# Side-chain replacements in a nanobody against an SpnB-like domain

The target is an SpnB-like Rossmann fold domain-containing protein from Actinoplanes sp. DH11.

Target sequence: LYEVQLLPAAAVEPIGDVDLVEVGGDPDVHVATSVVLARLQEALLTDRRLVVVTRGEDLALAAVRGLVRSAQSEHPGRFVLVDT

Starting nanobody, numbered sequentially along its chain: EVQLVESGGGLVQPGGSLRLSCAASGFTISVYEMAWFRQAPGKEREGVSGIISPVDRRYYADSVKGRFTISSDNAKNTVYLQMNSLRPEDTAVYYCARQNVVSVGDLKPRKFDYWGKGTLVTVSS

Folding the sequences together gives this model.
Amino acid sequence: LYEVQLLPAAAVEPIGDVDLVEVGGDPDVHVATSVVLARLQEALLTDRRLVVVTRGEDLALAAVRGLVRSAQSEHPGRFVLVDT
Amino acid sequence: EVQLVESGGGLVQPGGSLRLSCAASGFTISVYEMAWFRQAPGKEREGVSGIISPVDRRYYADSVKGRFTISSDNAKNTVYLQMNSLRPEDTAVYYCARQNVVSVGDLKPRKFDYWGKGTLVTVSS
């Protein structure tokens, strides 16, 4: 479920250029969205991709999913959302 | 490539102070929760303090509140633990750890994916 298929460019790109962040359990919505936003922005600045995994049905998780979907629209191919 | 290197441990008398440093490489601490844990001989590893840089939030175990202060220097990619008014029961190996799972105020070891090798703090007369 957390595995990401990488499609390397013609140049040699390492498979480990994808980062992961999980959001689960009992998150404060402000903390969860702020940390995920910081991780999305860092990925853009460092030309890395980010996989965001949401685990559960808390309000904070819905906010995180919305945030990631917006980032996906603005930056196609940079971010993956995995809802478990 | 992710590394956490603790330093600053040593032998100190009760009532003394030490400052621990955790130098991070391979990632940017400013977008993670970073935490200090400790493990005394024969005990389970326990959370001491955490800092969530994106929201500037700090957490402390009840046993260290008022005595320990966590901080970070994002430009140096380093987390600090200032330990004042040290007691013999603070004797432990202290570990720096990086968040794996976003979960507020919950310093459970399994929620952290990278750990330093630890630095020994001994508080004894």

Every structure and every effect of a sequence change is inferred by computation, not measured.

## Y32K, R57H and V104W

Binder Y32 in CDR1 hydrogen-bonds to target R39, R57 in CDR2 grazes target D28, H30 and V31, and V104 in CDR3 rests on target P27, D28 and V31. Should Y32K, R57H and V104W weaken binding?

Yes, predicted binding is far worse, and no reliable placement emerges. Lysine may be repelled by target R39, and tryptophan may crowd the target's loop.

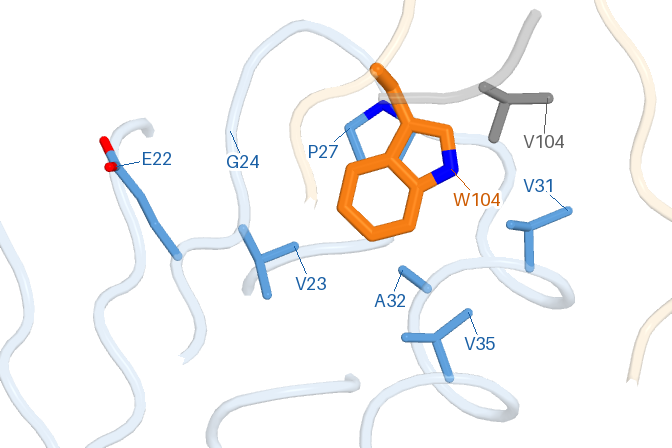
V104W near target P27 and V31, with the old side chain gray, the new one orange and target residues blue. Only one of the repeated predictions is pictured each time, with dashes for its possible hydrogen bonds; a bond that most other predictions lack is treated as absent in the text.

## V55H and V104L

Binder V55 in CDR2 lies against target H30 and V31, and V104 covers target P27. Do V55H and V104L improve affinity?

No, predicted affinity drops steeply. The mutant has no dependable pose, so crowding by the larger side chains is only a guess.

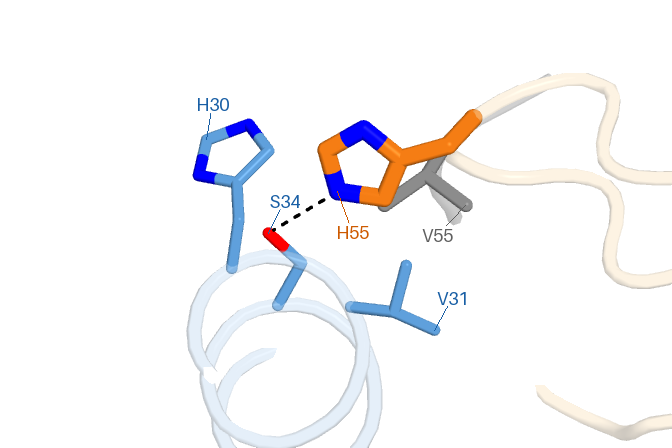
V55H beside target H30, V31 and S34.

## V102A and S103R

Binder V102 pairs its backbone with target strand residue E22 and nestles against target V23, A32 and V35, while S103 brushes target G24. Do V102A and S103R improve recognition?

No, predicted recognition worsens greatly, leaving the binding geometry uncertain. Alanine probably underfills the hydrophobic patch between strand and helix, though the arginine could also matter.

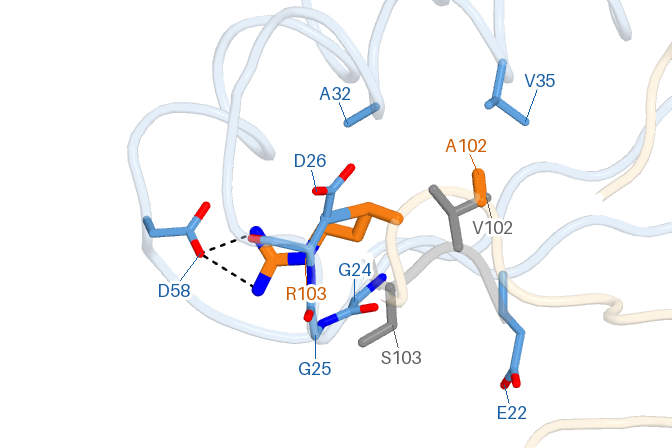
V102A and S103R near target E22, G24, A32 and V35.

## T28L, P54S and V102A

Binder T28 hydrogen-bonds to target E42, P54 sits on target helix residues V35 and A38, and V102 fills the hydrophobic patch. Would T28L, P54S and V102A make binding worse or better?

Far worse, by prediction, with no trustworthy pose. Losing a hydroxyl at 28 and nonpolar surface at 54 and 102 could each contribute.

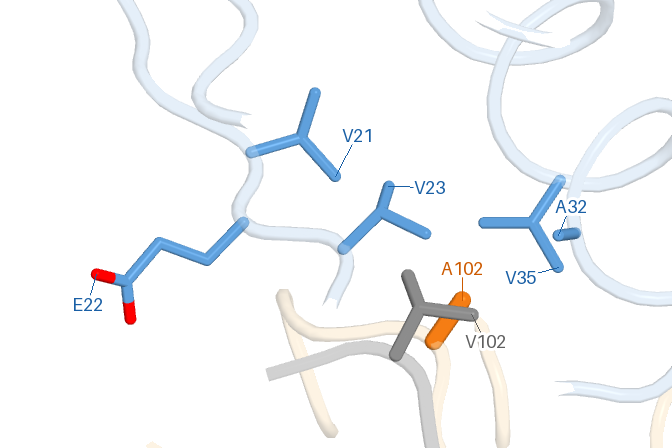
V102A among target V23, A32 and V35.

## V31L, I52H, N100I and V104L

Binder V31 meets target A38, R39 and E42, I52 and V104 touch target V31, and N100 skims target E22. Should V31L, I52H, N100I and V104L bind less well than the working design?

Yes, binding is expected to be much poorer. With four replacements and no credible pose, the cause stays open.

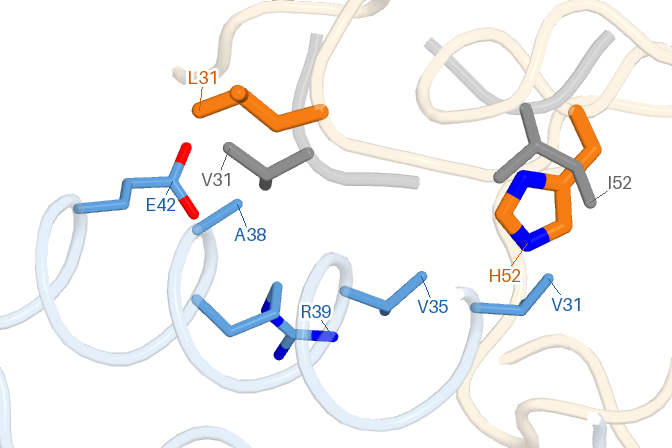
V31L and I52H facing target V31, A38, R39 and E42.

## P54G, S103N and V104L

Binder P54 leans on the target helix, while S103 and V104 border the target loop. Does affinity rise with P54G, S103N and V104L?

No, computed affinity falls sharply, and the nanobody finds no settled position. Glycine removes proline's contact surface and may loosen CDR2.

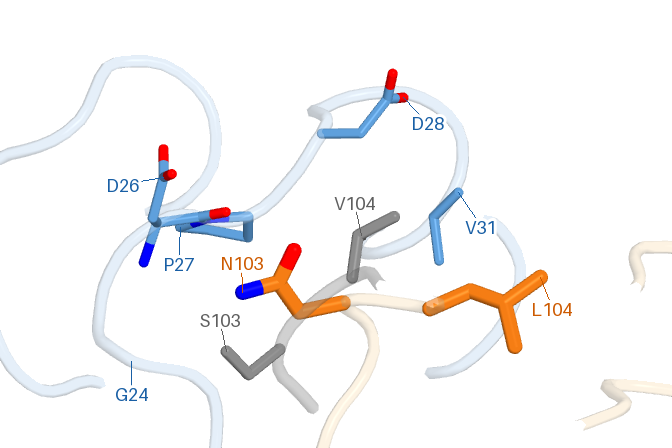
V104L and S103N, laid onto the earlier design's pose, near target G24, P27 and D28.

## I52T and V101A

Binder I52 contacts target V31, and V101 contacts target E22. Is the target better recognized with I52T and V101A?

No, predicted recognition is far weaker, without a reliable pose. Both replacements trim nonpolar surface, a plausible cost.

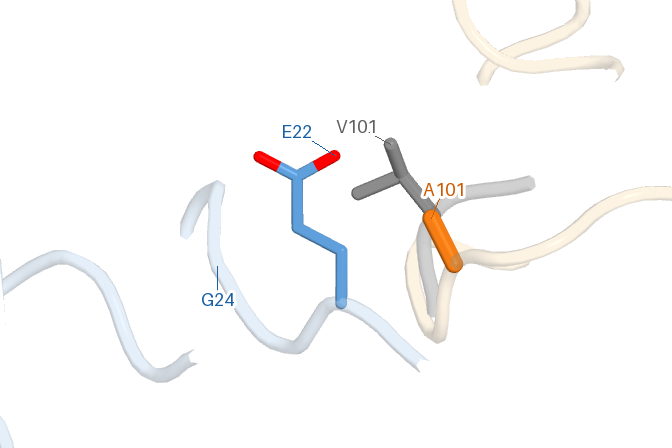
V101A near target E22 and G24.

## Q99S and V101I

Binder Q99 in CDR3 grazes target V35, and V101 lies along target E22. Would Q99S and V101I hurt or help?

They are predicted to help, and this mutant becomes the working design. S99 makes no lasting target contact, and I101 only brushes target E22. The gains appear elsewhere: binder R57 forms a salt bridge with target D28, and N100 hydrogen-bonds to target R39. Perhaps the replacements let CDR3 settle differently.

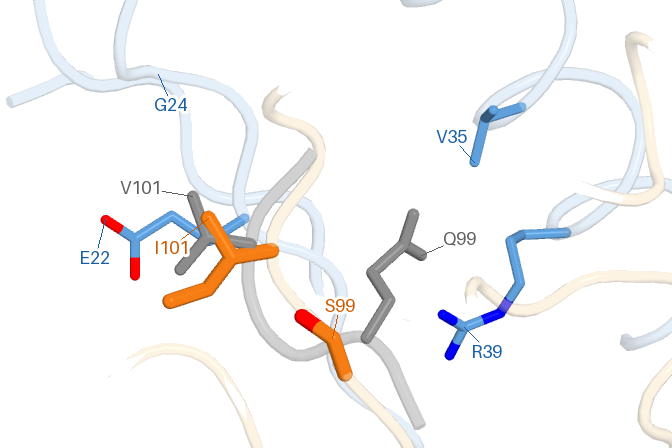
V101I and Q99S near target E22, V35 and R39.

## I52T, P54Y and V102T

Binder I52 now skims target V31 and V35, P54 covers target V35 and A38, and V102 touches target V23, V31, A32 and V35. Should I52T, P54Y and V102T weaken binding?

Yes, greatly, in the prediction. T52 loses touch, and Y54 trades target V35 for S34. T102 keeps the backbone pairing and hydrogen-bonds to the backbone of target G24, but loses target V31 and A32. The two recently gained polar bonds also vanish. A new hydrogen bond apparently cannot offset these losses.

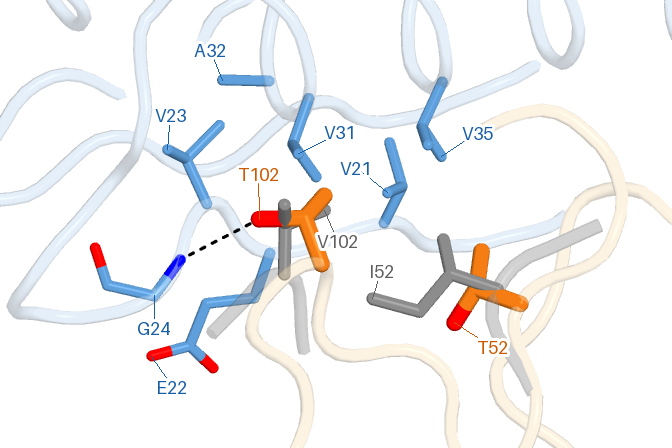
V102T and I52T near target V23, G24, V31 and V35.

## V31Y, I52F, V55K and V104L

Binder V31 touches target A38, R39 and E42, I52 skims the helix, V55 meets target H30 and V31, and V104 now has no steady contact. Do V31Y, I52F, V55K and V104L raise affinity?

No, predicted affinity drops. Y31 keeps only target A38, F52 and K55 rest against target V31, and L104 stays unengaged. The nanobody shifts, gaining some contacts but losing those from its P54 to target A38 and its R57 to target D28. The added bulk may displace it along the helix.

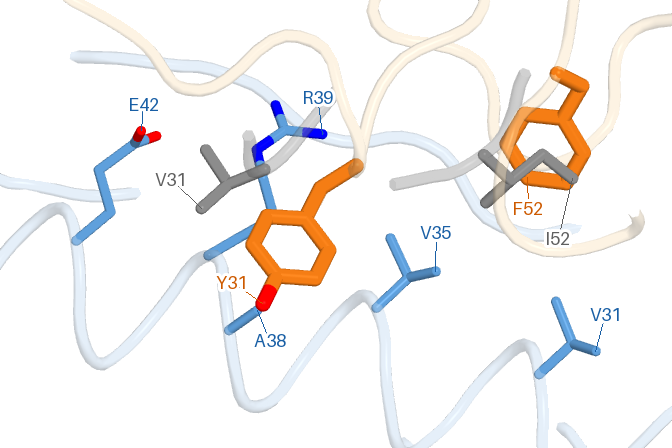
V31Y and I52F near target V31, A38, R39 and E42.

## V31W, R57M, N100L and V102L

Binder V31 faces the helix, R57 pairs with target D28, N100 bonds to target E22 and R39, and V102 occupies the hydrophobic patch. Do V31W, R57M, N100L and V102L improve recognition?

No, modelled recognition is far worse, with no dependable placement. Methionine and leucine cannot make the polar side-chain bonds of 57 and 100, and the larger residues at 31 and 102 may not fit.

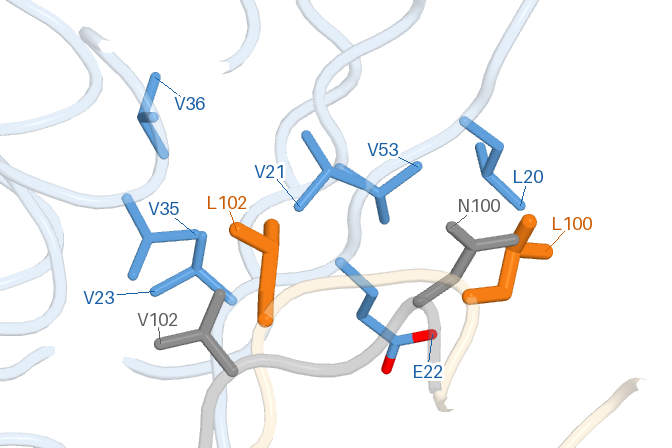
V102L and N100L, laid onto the earlier design's pose, near target L20, E22, V23 and V35.

## P54V, I101K and G105D

Binder P54 contacts target V35 and A38, I101 brushes target E22, and G105 has no steady partner. Would P54V, I101K and G105D make binding worse or better?

Better, by prediction, and all three enter the working design. V54 keeps both helix contacts, D105 stays free, and K101 lies more fully against target E22, where opposite charges may help. The bonds from binder R57 to target D28 and N100 to target R39 disappear, as does binder V31's contact with target E42, so these seem dispensable.

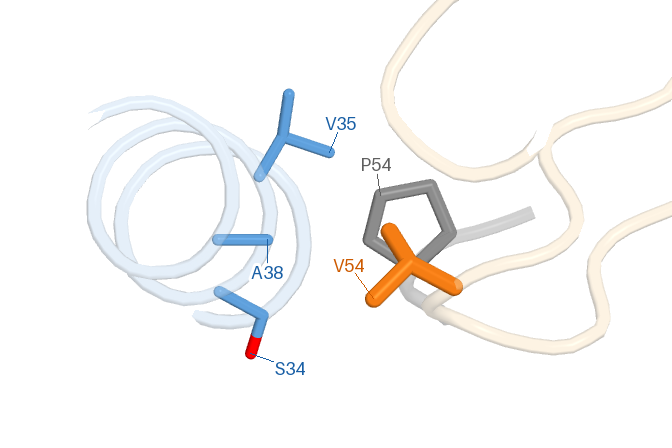
P54V beside target S34, V35 and A38.

## Y32I, N100H and V102A

Binder Y32 bonds to target R39, N100 touches target L20 and pairs with the E22 backbone, and V102 pairs with target E22 and G24. Should Y32I, N100H and V102A bind more weakly?

Yes, far more weakly in the prediction, and the pose is unresolved. Isoleucine lacks tyrosine's hydroxyl, and alanine again may underfill the patch.

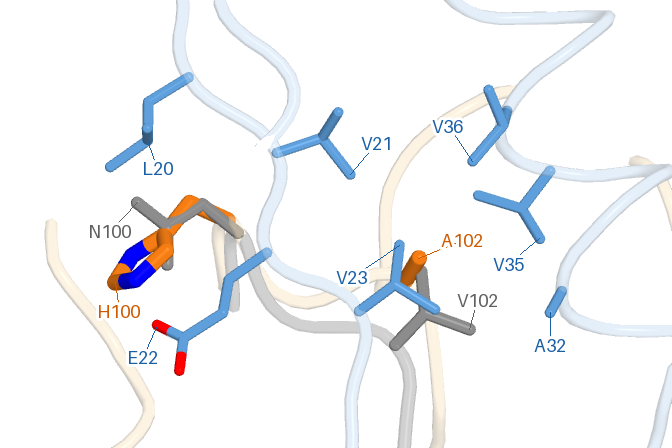
V102A and N100H near target L20, E22, V23 and V35.

## N100S, K101I and V104P

Binder N100 contacts target L20 and E22, K101 lies along target E22, and V104 grazes target G25 and D26. Do N100S, K101I and V104P improve affinity?

No, computed affinity declines. S100 keeps the strand pairing and swaps packing against target L20 for a hydrogen bond to its backbone. I101 still meets target E22, and P104 only skims the loop. Losing lysine's charge may matter, but the contacts give no clear explanation.

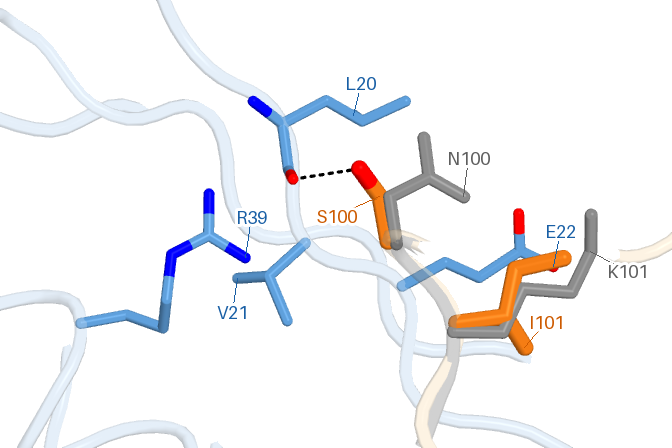
N100S and K101I near target L20, E22 and R39.

## V31A, V54P, V104P and D106R

Binder V31 touches target A38 and R39, V54 touches target V35 and A38, V104 grazes the loop, and D106 has no steady contact. Do V31A, V54P, V104P and D106R improve recognition?

Yes, predicted recognition improves, and this mutant becomes the working design. A31 adds target E42, P54 adds target S34, and P104 settles against target G25, D26 and P27, while R106 stays free. Binder Y32 gains a hydrogen bond to target E42 and V55 regains target H30, though N100 leaves target L20. Alanine may let CDR1 approach the helix more closely. V104P also appears in the preceding, weaker mutant, so its value may depend on context.

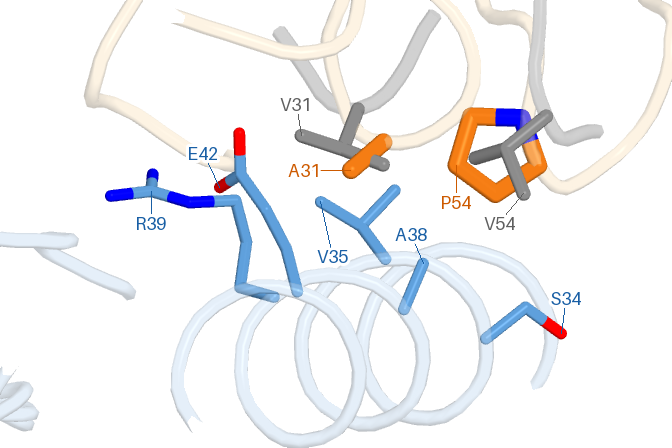
V31A and V54P along target S34, V35, A38, R39 and E42.

## S30P, P54A, V55N and V102I

Binder S30 in CDR1 has no steady contact, P54 spans target S34, V35 and A38, V55 meets target H30 and V31, and V102 fills the patch. Would S30P, P54A, V55N and V102I hurt or help?

They are predicted to hurt badly. P30 brushes target A38, but A54 loses it. N55 trades target H30 for a hydrogen bond to S34, and I102 adds target V21. Binder Y32 no longer rests against target E42, so a looser grip on the helix may outweigh the additions.

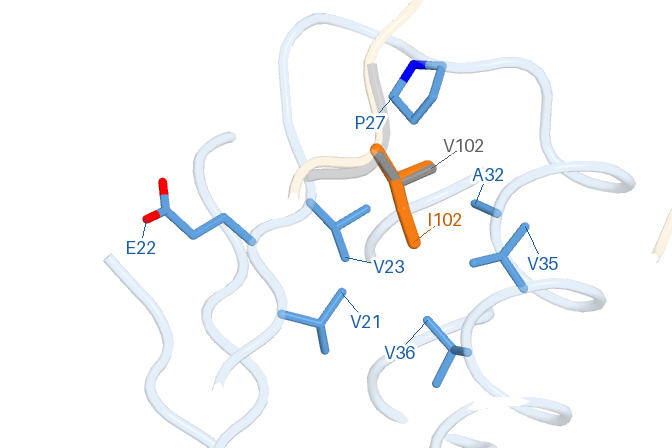
V102I among target V21, V23, A32 and V35.

## S30V and V102F

Binder S30 is unengaged, and V102 contacts target V23, A32 and V35. Should S30V and V102F weaken binding?

Yes, predicted binding is far weaker. V30 grazes target A38. F102 keeps its backbone bonds but leaves target V23 and reaches P27 and V31, while binder V55 loses target H30. The ring seems too large for valine's niche.

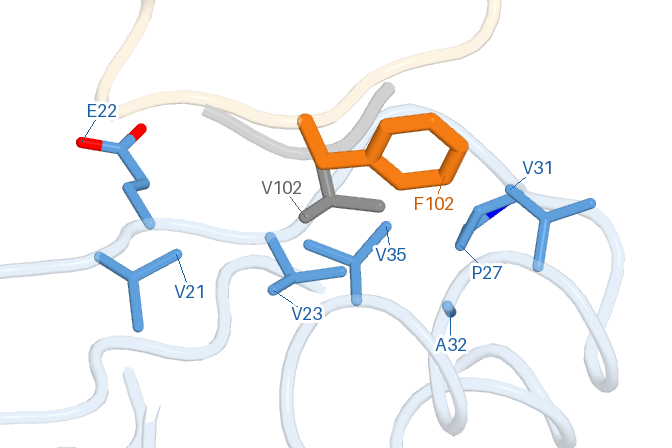
V102F near target V23, P27, V31, A32 and V35.

## P54L and P104F

Binder P54 spans target S34, V35 and A38, and P104 lies against target G25, D26 and P27. Do P54L and P104F improve affinity?

No, expected affinity falls steeply. L54 loses target A38, F104 merely skims the loop, and binder T28 and A31 lose packing against the helix, although N100 regains target L20. Compact prolines probably allow a closer approach.

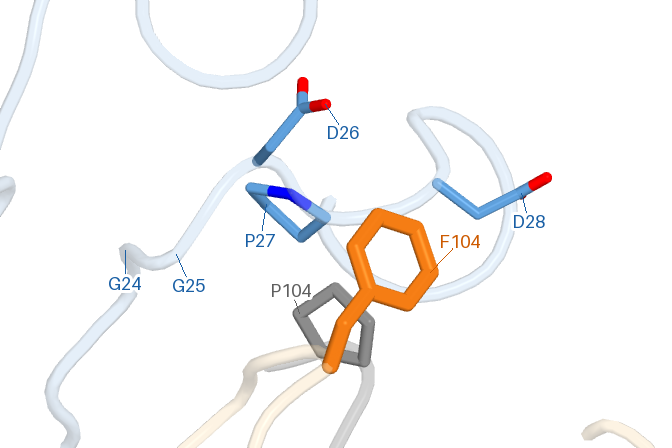
P104F beside target G24, G25, D26, P27 and D28.

## What this target wants from a binder

The best design carries V31A, Q99S, V101K, V104P, G105D and D106R. It is predicted to bind far better than the start, with a confidently modelled interface.

Final sequence: EVQLVESGGGLVQPGGSLRLSCAASGFTISAYEMAWFRQAPGKEREGVSGIISPVDRRYYADSVKGRFTISSDNAKNTVYLQMNSLRPEDTAVYYCARSNKVSPDRLKPRKFDYWGKGTLVTVSS

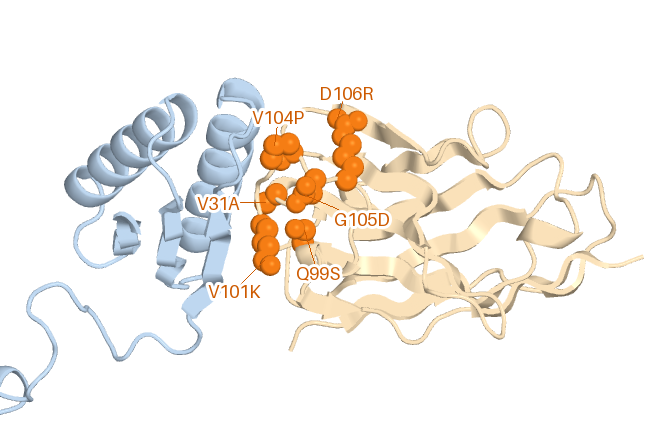
The whole final complex, with the target pale blue, the binder pale orange and side chains that differ from the start as orange spheres.

The predictions favor a CDR3 that pairs its backbone with target E22 and G24 through binder positions 100 and 102. Valine at 102 fits between target V23, A32 and V35, and every mutant that replaces it fares far worse. Lysine at 101 suits the acidic target E22, and proline at 104 suits the adjoining loop.

Along the target helix, they favor compact nonpolar side chains: alanine at binder 31, proline or valine at 54, and valine at 55. Binder T28 and Y32 supply hydrogen bonds to target E42, and Y32 also bonds to target R39.

They disfavor added bulk at 31, 54, 55, 102 and 104, shrinking 54 or 102, and trading close packing for a lone hydrogen bond. Because every mutant combines replacements, each of these preferences remains an inference.